The target, a DUF4359 domain-containing protein from Prevotella intermedia: MGTKMKILLRLLFLFIPFTLQAQSDWVKEAKGVALCECIKQMNMLADSTTVIIKDYSISYFIQMTDLPPQLTMEVVAYVKEHYKDYISIPQEIGGNMIGLSCWEFYHSKALDDNIRKIVSRYKPVRISKGRTNKRQKHK

The starting design, a minibinder of 78 residues: GVKHSWEFEDPEDDMRVFIWVDEEGNVLVVVRMPKKKTVDVITEYTPEEIRITIRTKKFVYIFIISPEGELEIIEIPR

Here is the predicted structure of the unmutated complex.
């Protein structure tokens, strides 16, 4: 194996761990988004009388992630479609079990599989500091 | 599905905002600022509008979305 080939292989090896670590971090962050959104959705279902939801966890958690914004939107959409599969209530006394229900959702294989599918469609991107003239877009 | 979406950027706060409205009229707001700074984001729904308020140290931003899907942005210096 020539010297240039050894150098190329070493450079390639250095980039592979970076990419895998970034996607692994995004899976963890995306599951956190899913948990916070599950709790929001189940609270809304249990108390439909409130115009403003007072649990700001989902908003703050999203701000603390490095997820591509479109990825975050896809995760939220997945949760809204599937969270009801995990609704559980006490046998006789009424009330809710939102914490336990969303813990089961968070640890589910279905969530893990779908989060990994979503994340796999996004590539980690180095921060670009290009100037933009766009202040607003409508699609 | 997504009915409307917007991107907004203000270099003075080094802030980017992404807004999606689904077919049911629910909104998702994503705010990005350097060093993972966080801000209060308040979303309010009325029959006349969706109102999103974002408070930074420098500005209060108010995003007003009409039922027709038009966006108005008000920036109020603090």
């Amino acid at each position: 194996m020539g010297t240039k080939m050894k150098i190329l292989l070493r450079l390639l090896f250095l980039f592979i761990p970076f990419t895998l670590q970034a996607q692994s971090d995004w899976v963890k962050e995306a599951k956190g988004v899913a948990l916070c959104e599950c709790i929001k959705q189940m609270n809304m279902l249990a108390d439909s009388t409130t115009v403003i939801i007072k649990d700001y966890s989902i908003s703050y958690f999203i701000q603390m992630t490095d997820l591509p914004p479109q990825l975050t939107m896809e995760v939220v959409a997945y949760v809204k479609e599937h969270y009801k599969d995990y609704i559980s209530i006490p046998q006789e006394i009424g009330g809710n079990m939102i914490g336990l229900s969303c813990w089961e959702f968070y640890h589910s294989k279905a969530l893990d599989d779908n989060i990994r599918k979503i994340v796999s469609r996004y590539k980690p991107v180095r921060i670009s500091k290009g100037r933009t003239n766009k202040r607003q877009k409508h699609k | 599905g997504v009915k409307h979406s917007w991107e907004f950027e203000d270099p003075e706060d080094d802030m980017r905002v992404f807004i999606w409205v689904d077919e049911e009229g629910n909104v998702l707001v994503v705010v990005r600022m350097p060093k993972k700074k966080t801000v209060d984001v308040i979303t309010e729904y009325t029959p006349e509008e969706i109102r999103i308020t974002i408070r930074t140290k420098k500005f209060v931003y108010i995003f007003i979305i009409s039922p027709e899907g038009e966006l108005e942005i008000i920036e109020i210096p603090r």

The site centred on a mostly helical stretch of the target, from Tyr60 to Lys80. The binder laid its strands across it, with Phe18, Trp20, Leu28 and Val30 covering a hydrophobic patch made of target Ile62, Pro69, Met73 and Val76. A binder loop carrying residues 38 to 40 sat against target Tyr60 and Gln63, and the binder's first strand paired with a strand near the target's C-terminus. All structures and outcomes here were computed, not measured in an experiment.

The first step made two swaps in the binder, Asp40Trp and Glu44Trp, and the predicted interface was far worse than that of the reference, meaning the best design so far. Asp40 had hydrogen-bonded to target Tyr60 from the loop, while Glu44, on the fourth strand, had rested on target Ile52. With two bulky rings in their place, the binder had no reliable placement on the target. Crowding was a plausible cause, though neither swap could be singled out.

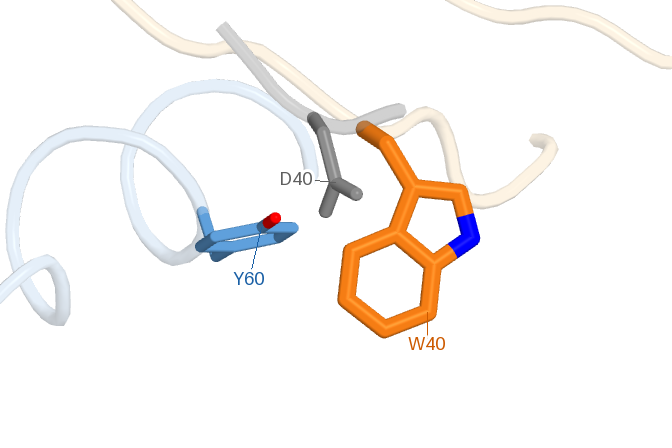
Asp40Trp beside target Tyr60, with the old side chain in gray, the new one in orange and target residues in blue. These views use one predicted model apiece and draw its polar contacts as dashes; only those that persist from model to model count as bonds in the text.

The next variant, Thr38Pro with Val41Ile, was a keeper, predicted to bind better. Pro38 retained threonine's contacts with target Tyr60 and Gln63 and added Met64. On the fourth strand, Ile41 settled against target Gln63, which the smaller valine had only grazed. A stiffer loop and fuller packing may together have outweighed the loss of a salt bridge between binder Lys36 and target Asp66. Both swaps went into the new reference.

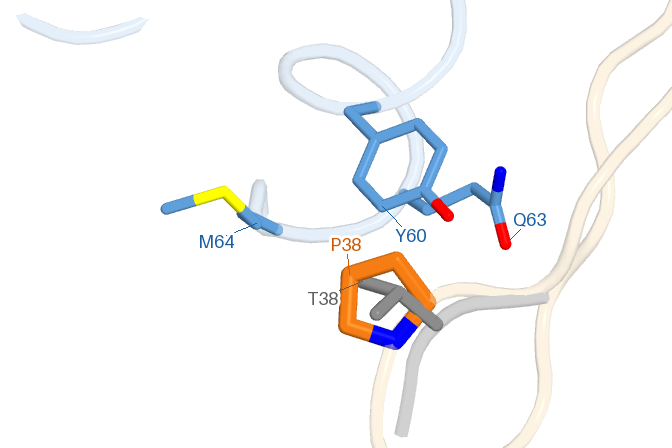
Thr38Pro with target Tyr60, Gln63 and Met64.

Asp10Lys with Leu28Phe made a weaker predicted binder than the reference. Reversing the charge at position 10, on the first strand, removed a salt bridge to target Lys134. On the third strand, Phe28 reached target Ile62 and Thr72 as well as leucine's partners, Met73 and Val76, but the binder shifted. Touching more of the patch did not guarantee a better design, and the pair was dropped.

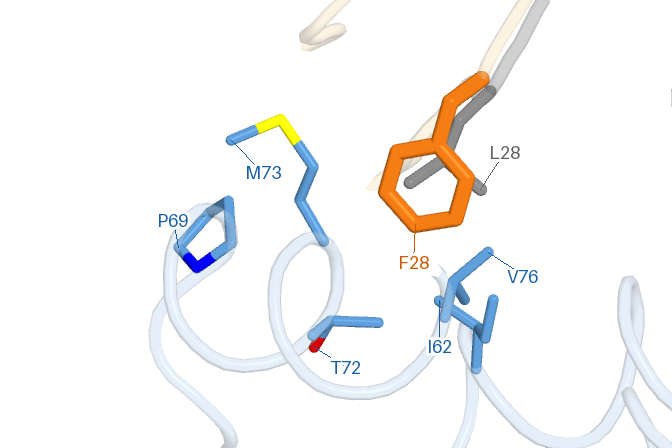
Leu28Phe among target Ile62, Pro69, Thr72, Met73 and Val76.

Pro38Leu, tried alone, was highly unfavorable for predicted binding. Proline had nestled against target Tyr60, Gln63 and Met64, whereas the leucine variant had no dependable bound arrangement. Leucine is also hydrophobic, but it projects farther and lacks the ring that restrains the backbone, so shape probably mattered more here than greasiness.

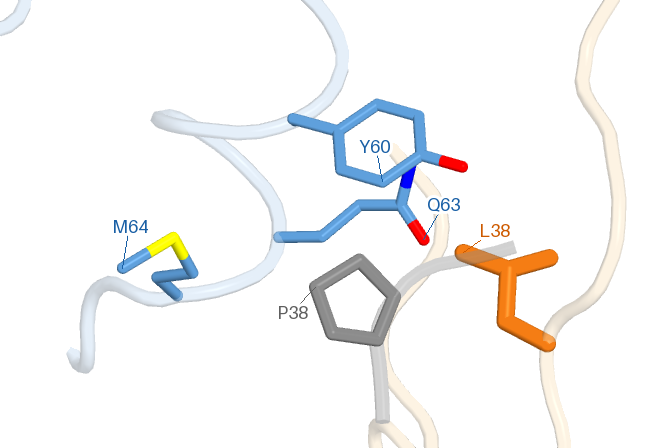
Pro38Leu overlaid on the reference pose, with target Tyr60, Gln63 and Met64.

The modelled interface for Asp40Gly was far worse than the reference's. The side chain that had hydrogen-bonded to target Tyr60 was gone, and the binder's position became uncertain. Glycine also loosens a backbone, so this step alone could not distinguish a missing bond from a floppier loop.

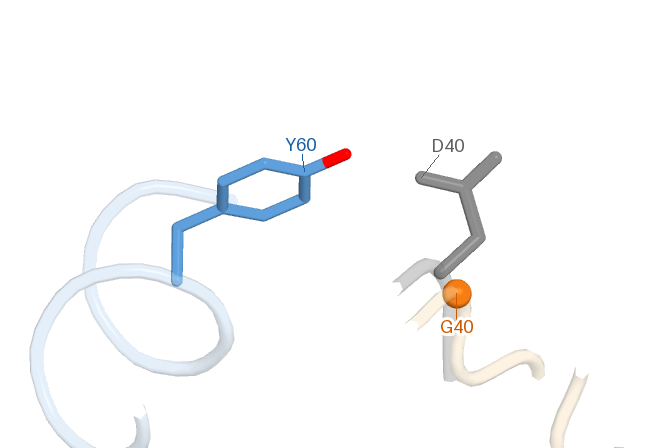
Asp40Gly overlaid on the reference pose, next to target Tyr60.

The Ile73Leu variant brought no real gain or loss in predicted binding. Isoleucine, on the seventh strand, had leaned on target Gln136, while leucine found no lasting partner. That contact appeared to be worth little, and the reference kept Ile73.

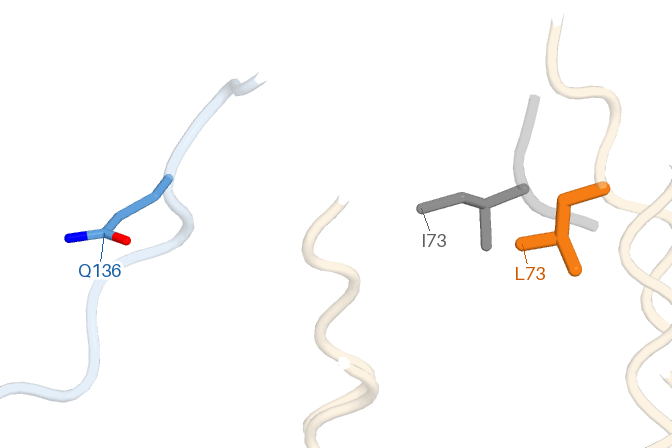
Ile73Leu near target Gln136.

With Phe8Val and Glu75Arg, the binder was expected to be about as effective as the reference. Phe8, on the first strand, had just brushed target Arg135 and Gln136, and valine made no consistent contact. On the seventh strand, Arg75 gave up glutamate's salt bridge to target Lys134 for a glancing touch on His138. The binder moved without apparent benefit, and neither swap was retained from this step.

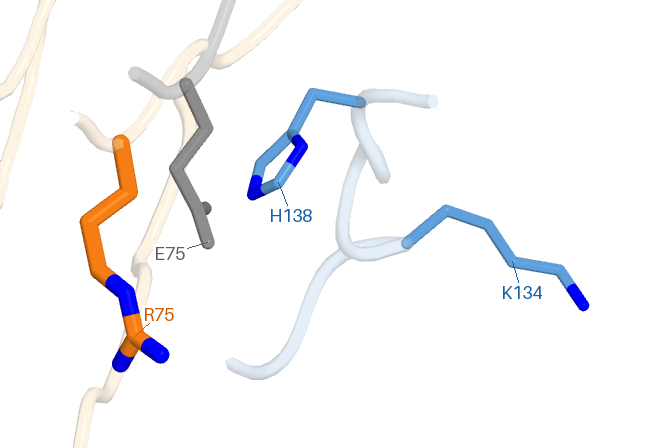
Glu75Arg with target Lys134 and His138.

Pro38Leu combined with Val39Leu was computed to be strongly unfavorable for binding. In the reference, Pro38 lay against target Tyr60, Gln63 and Met64, and the backbone of binder Val39 hydrogen-bonded to that same glutamine. The double variant could not be placed with confidence. Since Pro38Leu had done as much alone, this said little about Val39Leu.

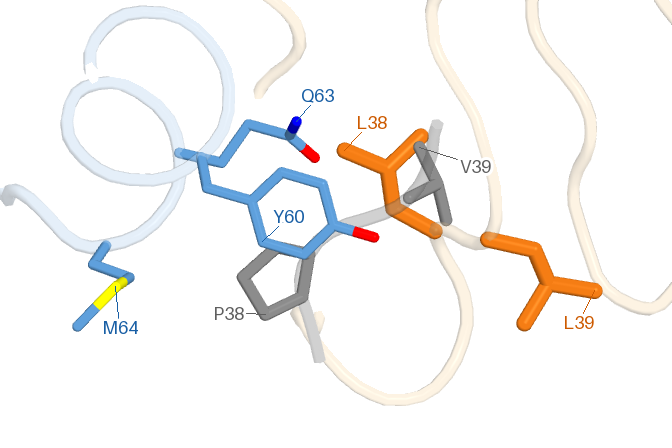
Pro38Leu and Val39Leu overlaid on the reference pose, with target Tyr60, Gln63 and Met64.

For Trp6Thr, the predicted interface was roughly equal to the reference's. The tryptophan, on the first strand, had rested against target His138, and threonine held no stable contact. Losing so large a ring at so little cost suggested that it was not an anchor. The reference stayed as it was.

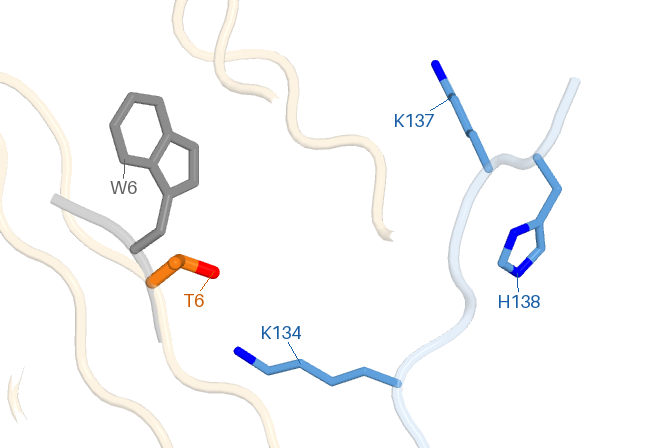
Trp6Thr with target Lys134, Lys137 and His138.

The variant with Trp6Tyr and Pro38Leu was one to drop, predicted to bind far worse. It had no trustworthy pose in which to look for the old contacts, Trp6 on target His138 and Pro38 on target Tyr60, Gln63 and Met64. Position 6 had already tolerated threonine, which made leucine at 38 the likelier cause.

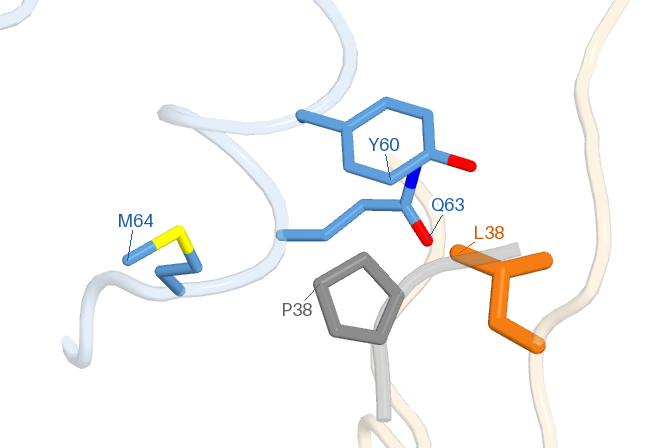
Pro38Leu from this pair, overlaid on the reference pose beside target Tyr60, Gln63 and Met64.

Asp40Pro gave a binder modelled as about equally effective. Proline lost the hydrogen bond to target Tyr60 and only skimmed that residue, but the pose shifted, bringing binder Val31 onto target Gln63 and binder Lys36 onto target Met64 and Asp66. Set beside the glycine result, this suggested that the bond was dispensable if the loop stayed restrained or other contacts compensated. Asp40 remained in the reference.

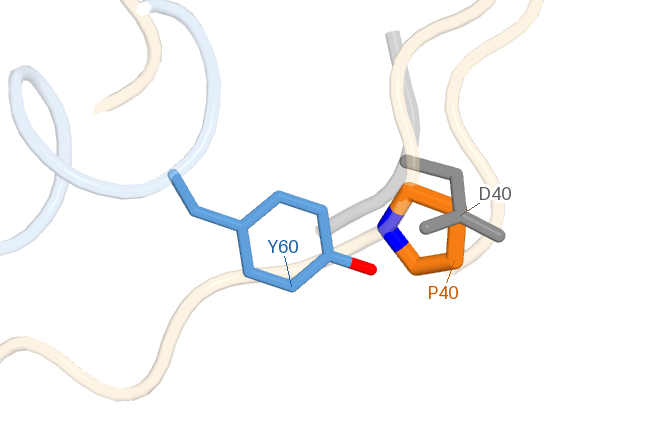
Asp40Pro next to target Tyr60.

Asn26Asp was favorable for predicted binding and joined the reference. Asparagine, on the third strand, had hardly reached target Lys80. Aspartate, nearly the same shape but negatively charged, packed against that lysine and formed a salt bridge, the likely source of the gain. Binder Pro38 lost touch with target Met64, but the fourth strand engaged more closely: Ile41 met target Ser59, Glu44 met target Ile52, and Thr43 made a backbone hydrogen bond with target Ile53.

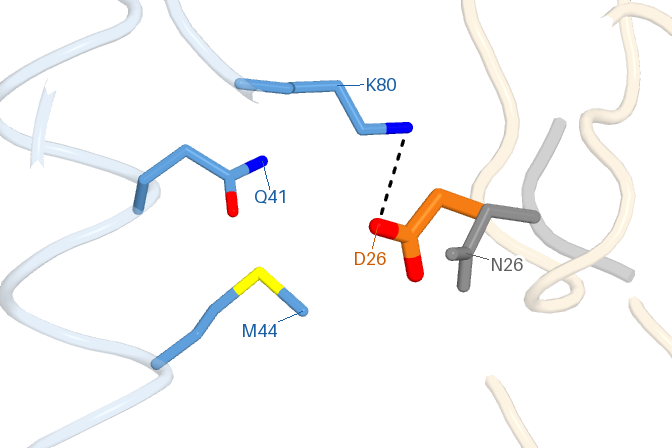
Asn26Asp with target Gln41, Met44 and Lys80.

The computed interface for Pro38Glu with Ile41Tyr fell far below that of the new reference. Glutamate gave up proline's packing on target Tyr60 and Gln63. Tyr41 kept isoleucine's contacts with target Ser59 and Gln63 and even hydrogen-bonded to the serine's backbone. However, the backbone bonds from binder Val39 to target Gln63 and from binder Thr43 to target Ile53 disappeared. One new bond apparently could not make up for a poorly seated loop and strand.

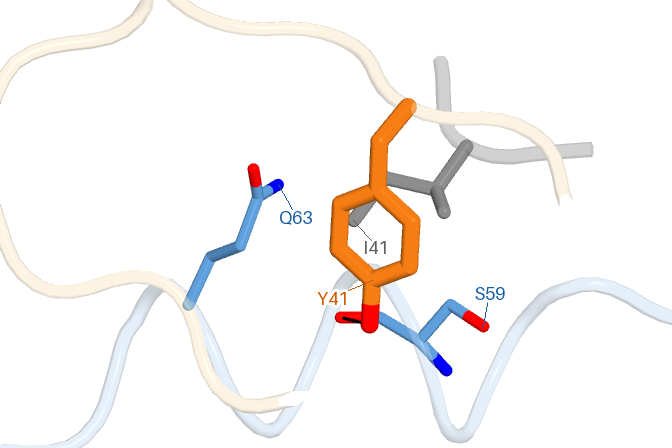
Ile41Tyr with target Ser59 and Gln63.

The Glu75Lys variant was predicted to bind neither better nor worse, and was set aside. By now Glu75 had no regular partner on the target, and lysine found none either, which probably explained why reversing the charge mattered so little. Binder Ile41 slipped off target Gln63 without an evident penalty.

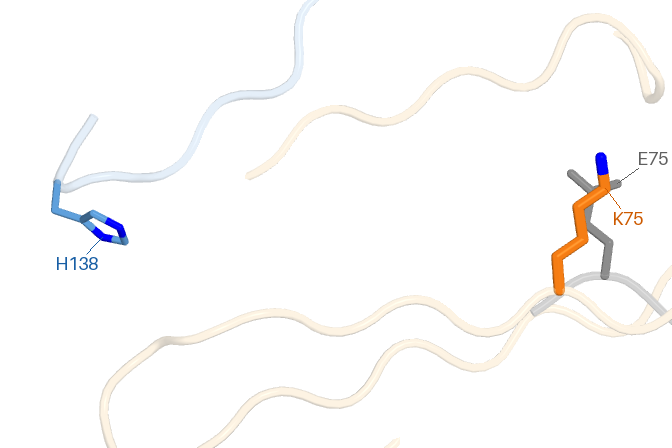
Glu75Lys and target His138.

Trp6Gln with Val31Thr made a much weaker binder in the prediction. Gln6 gained a hydrogen bond to target His138, where tryptophan had by this point only grazed target Gln136. On the third strand, Thr31 touched target Gln63 as lightly as valine had. The losses lay elsewhere, as binder Ile41 left target Ser59 and Gln63 and binder Thr43 lost its bond to target Ile53. A polar group at 31 may have disturbed the neighboring strand, though that swap was never tested alone.

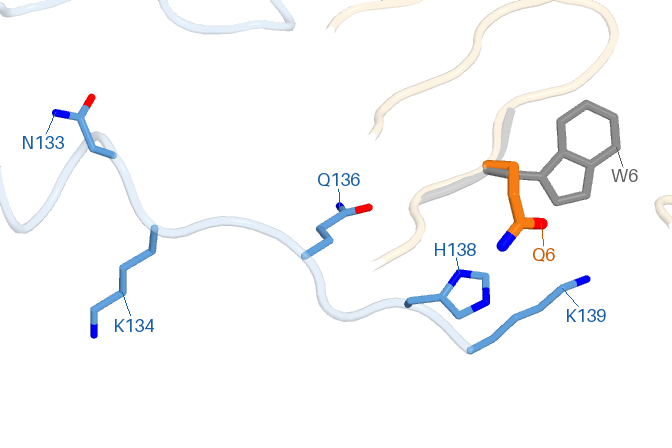
Trp6Gln with target Asn133, Lys134, Gln136, His138 and Lys139.

Together, Ile41Gln and Ile73Glu were unfavorable for modelled binding. Gln41 held on to target Ser59 but not Gln63, while position 73 traded a faint contact with target Gln136 for one with His138. Binder Thr43 and Tyr45 lost their backbone bonds to target Ile53 and Val51, respectively. With the losses concentrated along the fourth strand, the flexible, polar residue at 41 seemed the more likely cause.

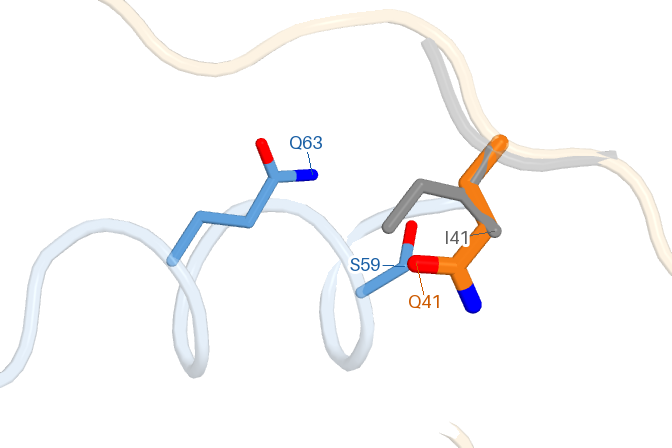
Ile41Gln beside target Ser59 and Gln63.

With Asp22Val and Ile41Val, the predicted interface was worse than the reference's. Valine at 22, on the second strand, could not maintain aspartate's salt bridge to target Lys80, and binder Asp26 stopped packing on that lysine. Returning to valine at 41 left only light touches on target Tyr56, Ser59 and Gln63, and the backbone bonds to target Val51 and Ile53 went too. Either swap could have contributed, and neither was kept.

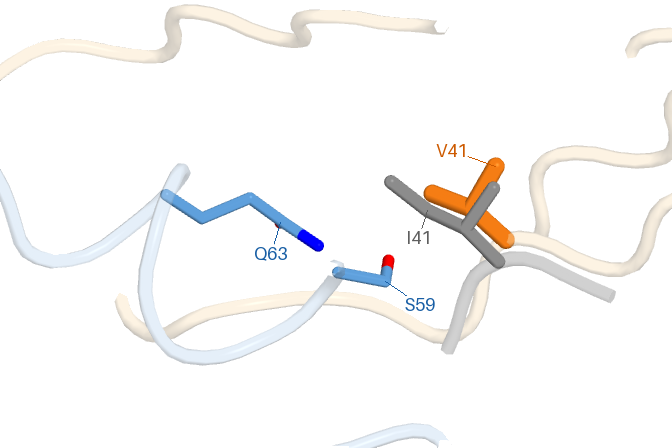
Ile41Val beside target Ser59 and Gln63.

The variant with Phe8Val and Val27Pro was expected to bind better, and became the reference. Val8 lightly touched target Gln136 and His138, where phenylalanine had no persistent contact, and Pro27, on the third strand, grazed target Lys40 just as valine had. These contacts did not explain the gain. Phe8Val had earlier been part of a neutral pair, but with a different partner and reference, so the credit could not be divided.

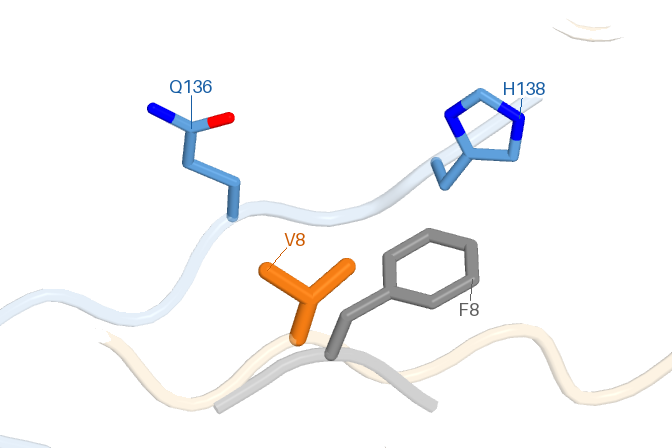
Phe8Val with target Gln136 and His138.

Relative to that reference, Asp26Tyr with Ile73Pro was a far weaker predicted binder. Despite lying near the like charge of target Glu37, Asp26 had formed salt bridges with target Lys40 and Lys80 and a hydrogen bond with Gln41. Tyrosine exchanged all of this for packing on target Met44. Pro73 lost isoleucine's contact with target His138 and only brushed Gln136. The binder shifted, and its Leu28 came off target Thr72. The lost charge pairing was a likely cause, though proline may also have distorted the seventh strand.

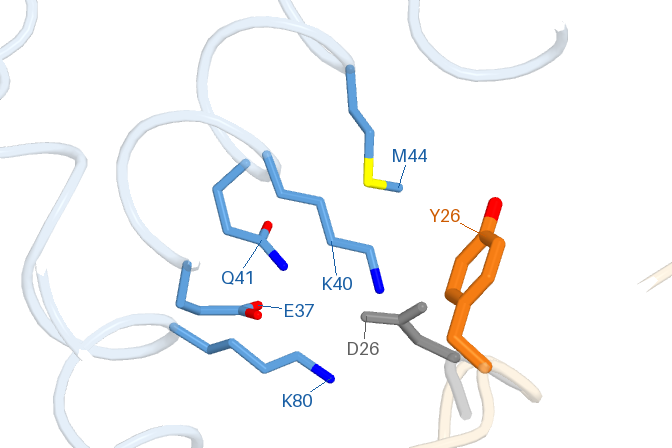
Asp26Tyr among target Glu37, Lys40, Gln41, Met44 and Lys80.

The best design overall carried Phe8Val, Asn26Asp, Val27Pro, Thr38Pro and Val41Ile. Its interface was modelled with confidence, and it was predicted to bind far better than the start.

Its sequence: GVKHSWEVEDPEDDMRVFIWVDEEGDPLVVVRMPKKKPVDIITEYTPEEIRITIRTKKFVYIFIISPEGELEIIEIPR

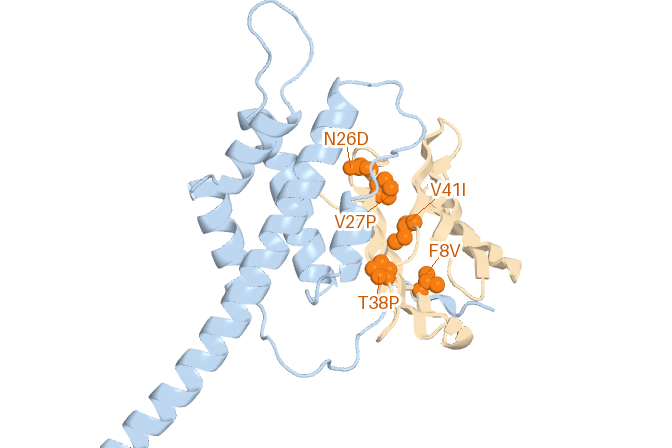
The whole final complex, with the target in pale blue, the binder in pale orange and the side chains that differ from the start as orange spheres.

The predictions favored a hydrophobic centre with acidic residues at its edge. Binder Phe18, Trp20, Leu28 and Val30 covered the patch around target Pro69 and Met73, although only Leu28 was varied, in a pair that fared worse. Binder Asp22 and Asp26 both engaged target Lys80, and Asp26 also reached target Lys40 and Gln41. Aspartate at 26 had the cleanest support, since it helped as a single swap.

Against target Ser59, Tyr60 and Gln63, the predictions favored a compact, restrained binder loop, with proline at 38 and aspartate or proline at 40, followed by isoleucine at 41. The evidence for that isoleucine came only from paired swaps, and several poorer variants lost the nearby backbone pairing with target Val51 or Ile53. Binder positions 6, 73 and 75 tolerated the single swaps tried there. For predicted binding, the clearest things to avoid were leucine at 38 and glycine at 40, followed by combinations that removed the acid at 22 or 26, made 31 polar, or put bulky or long polar side chains at 38, 40 or 41.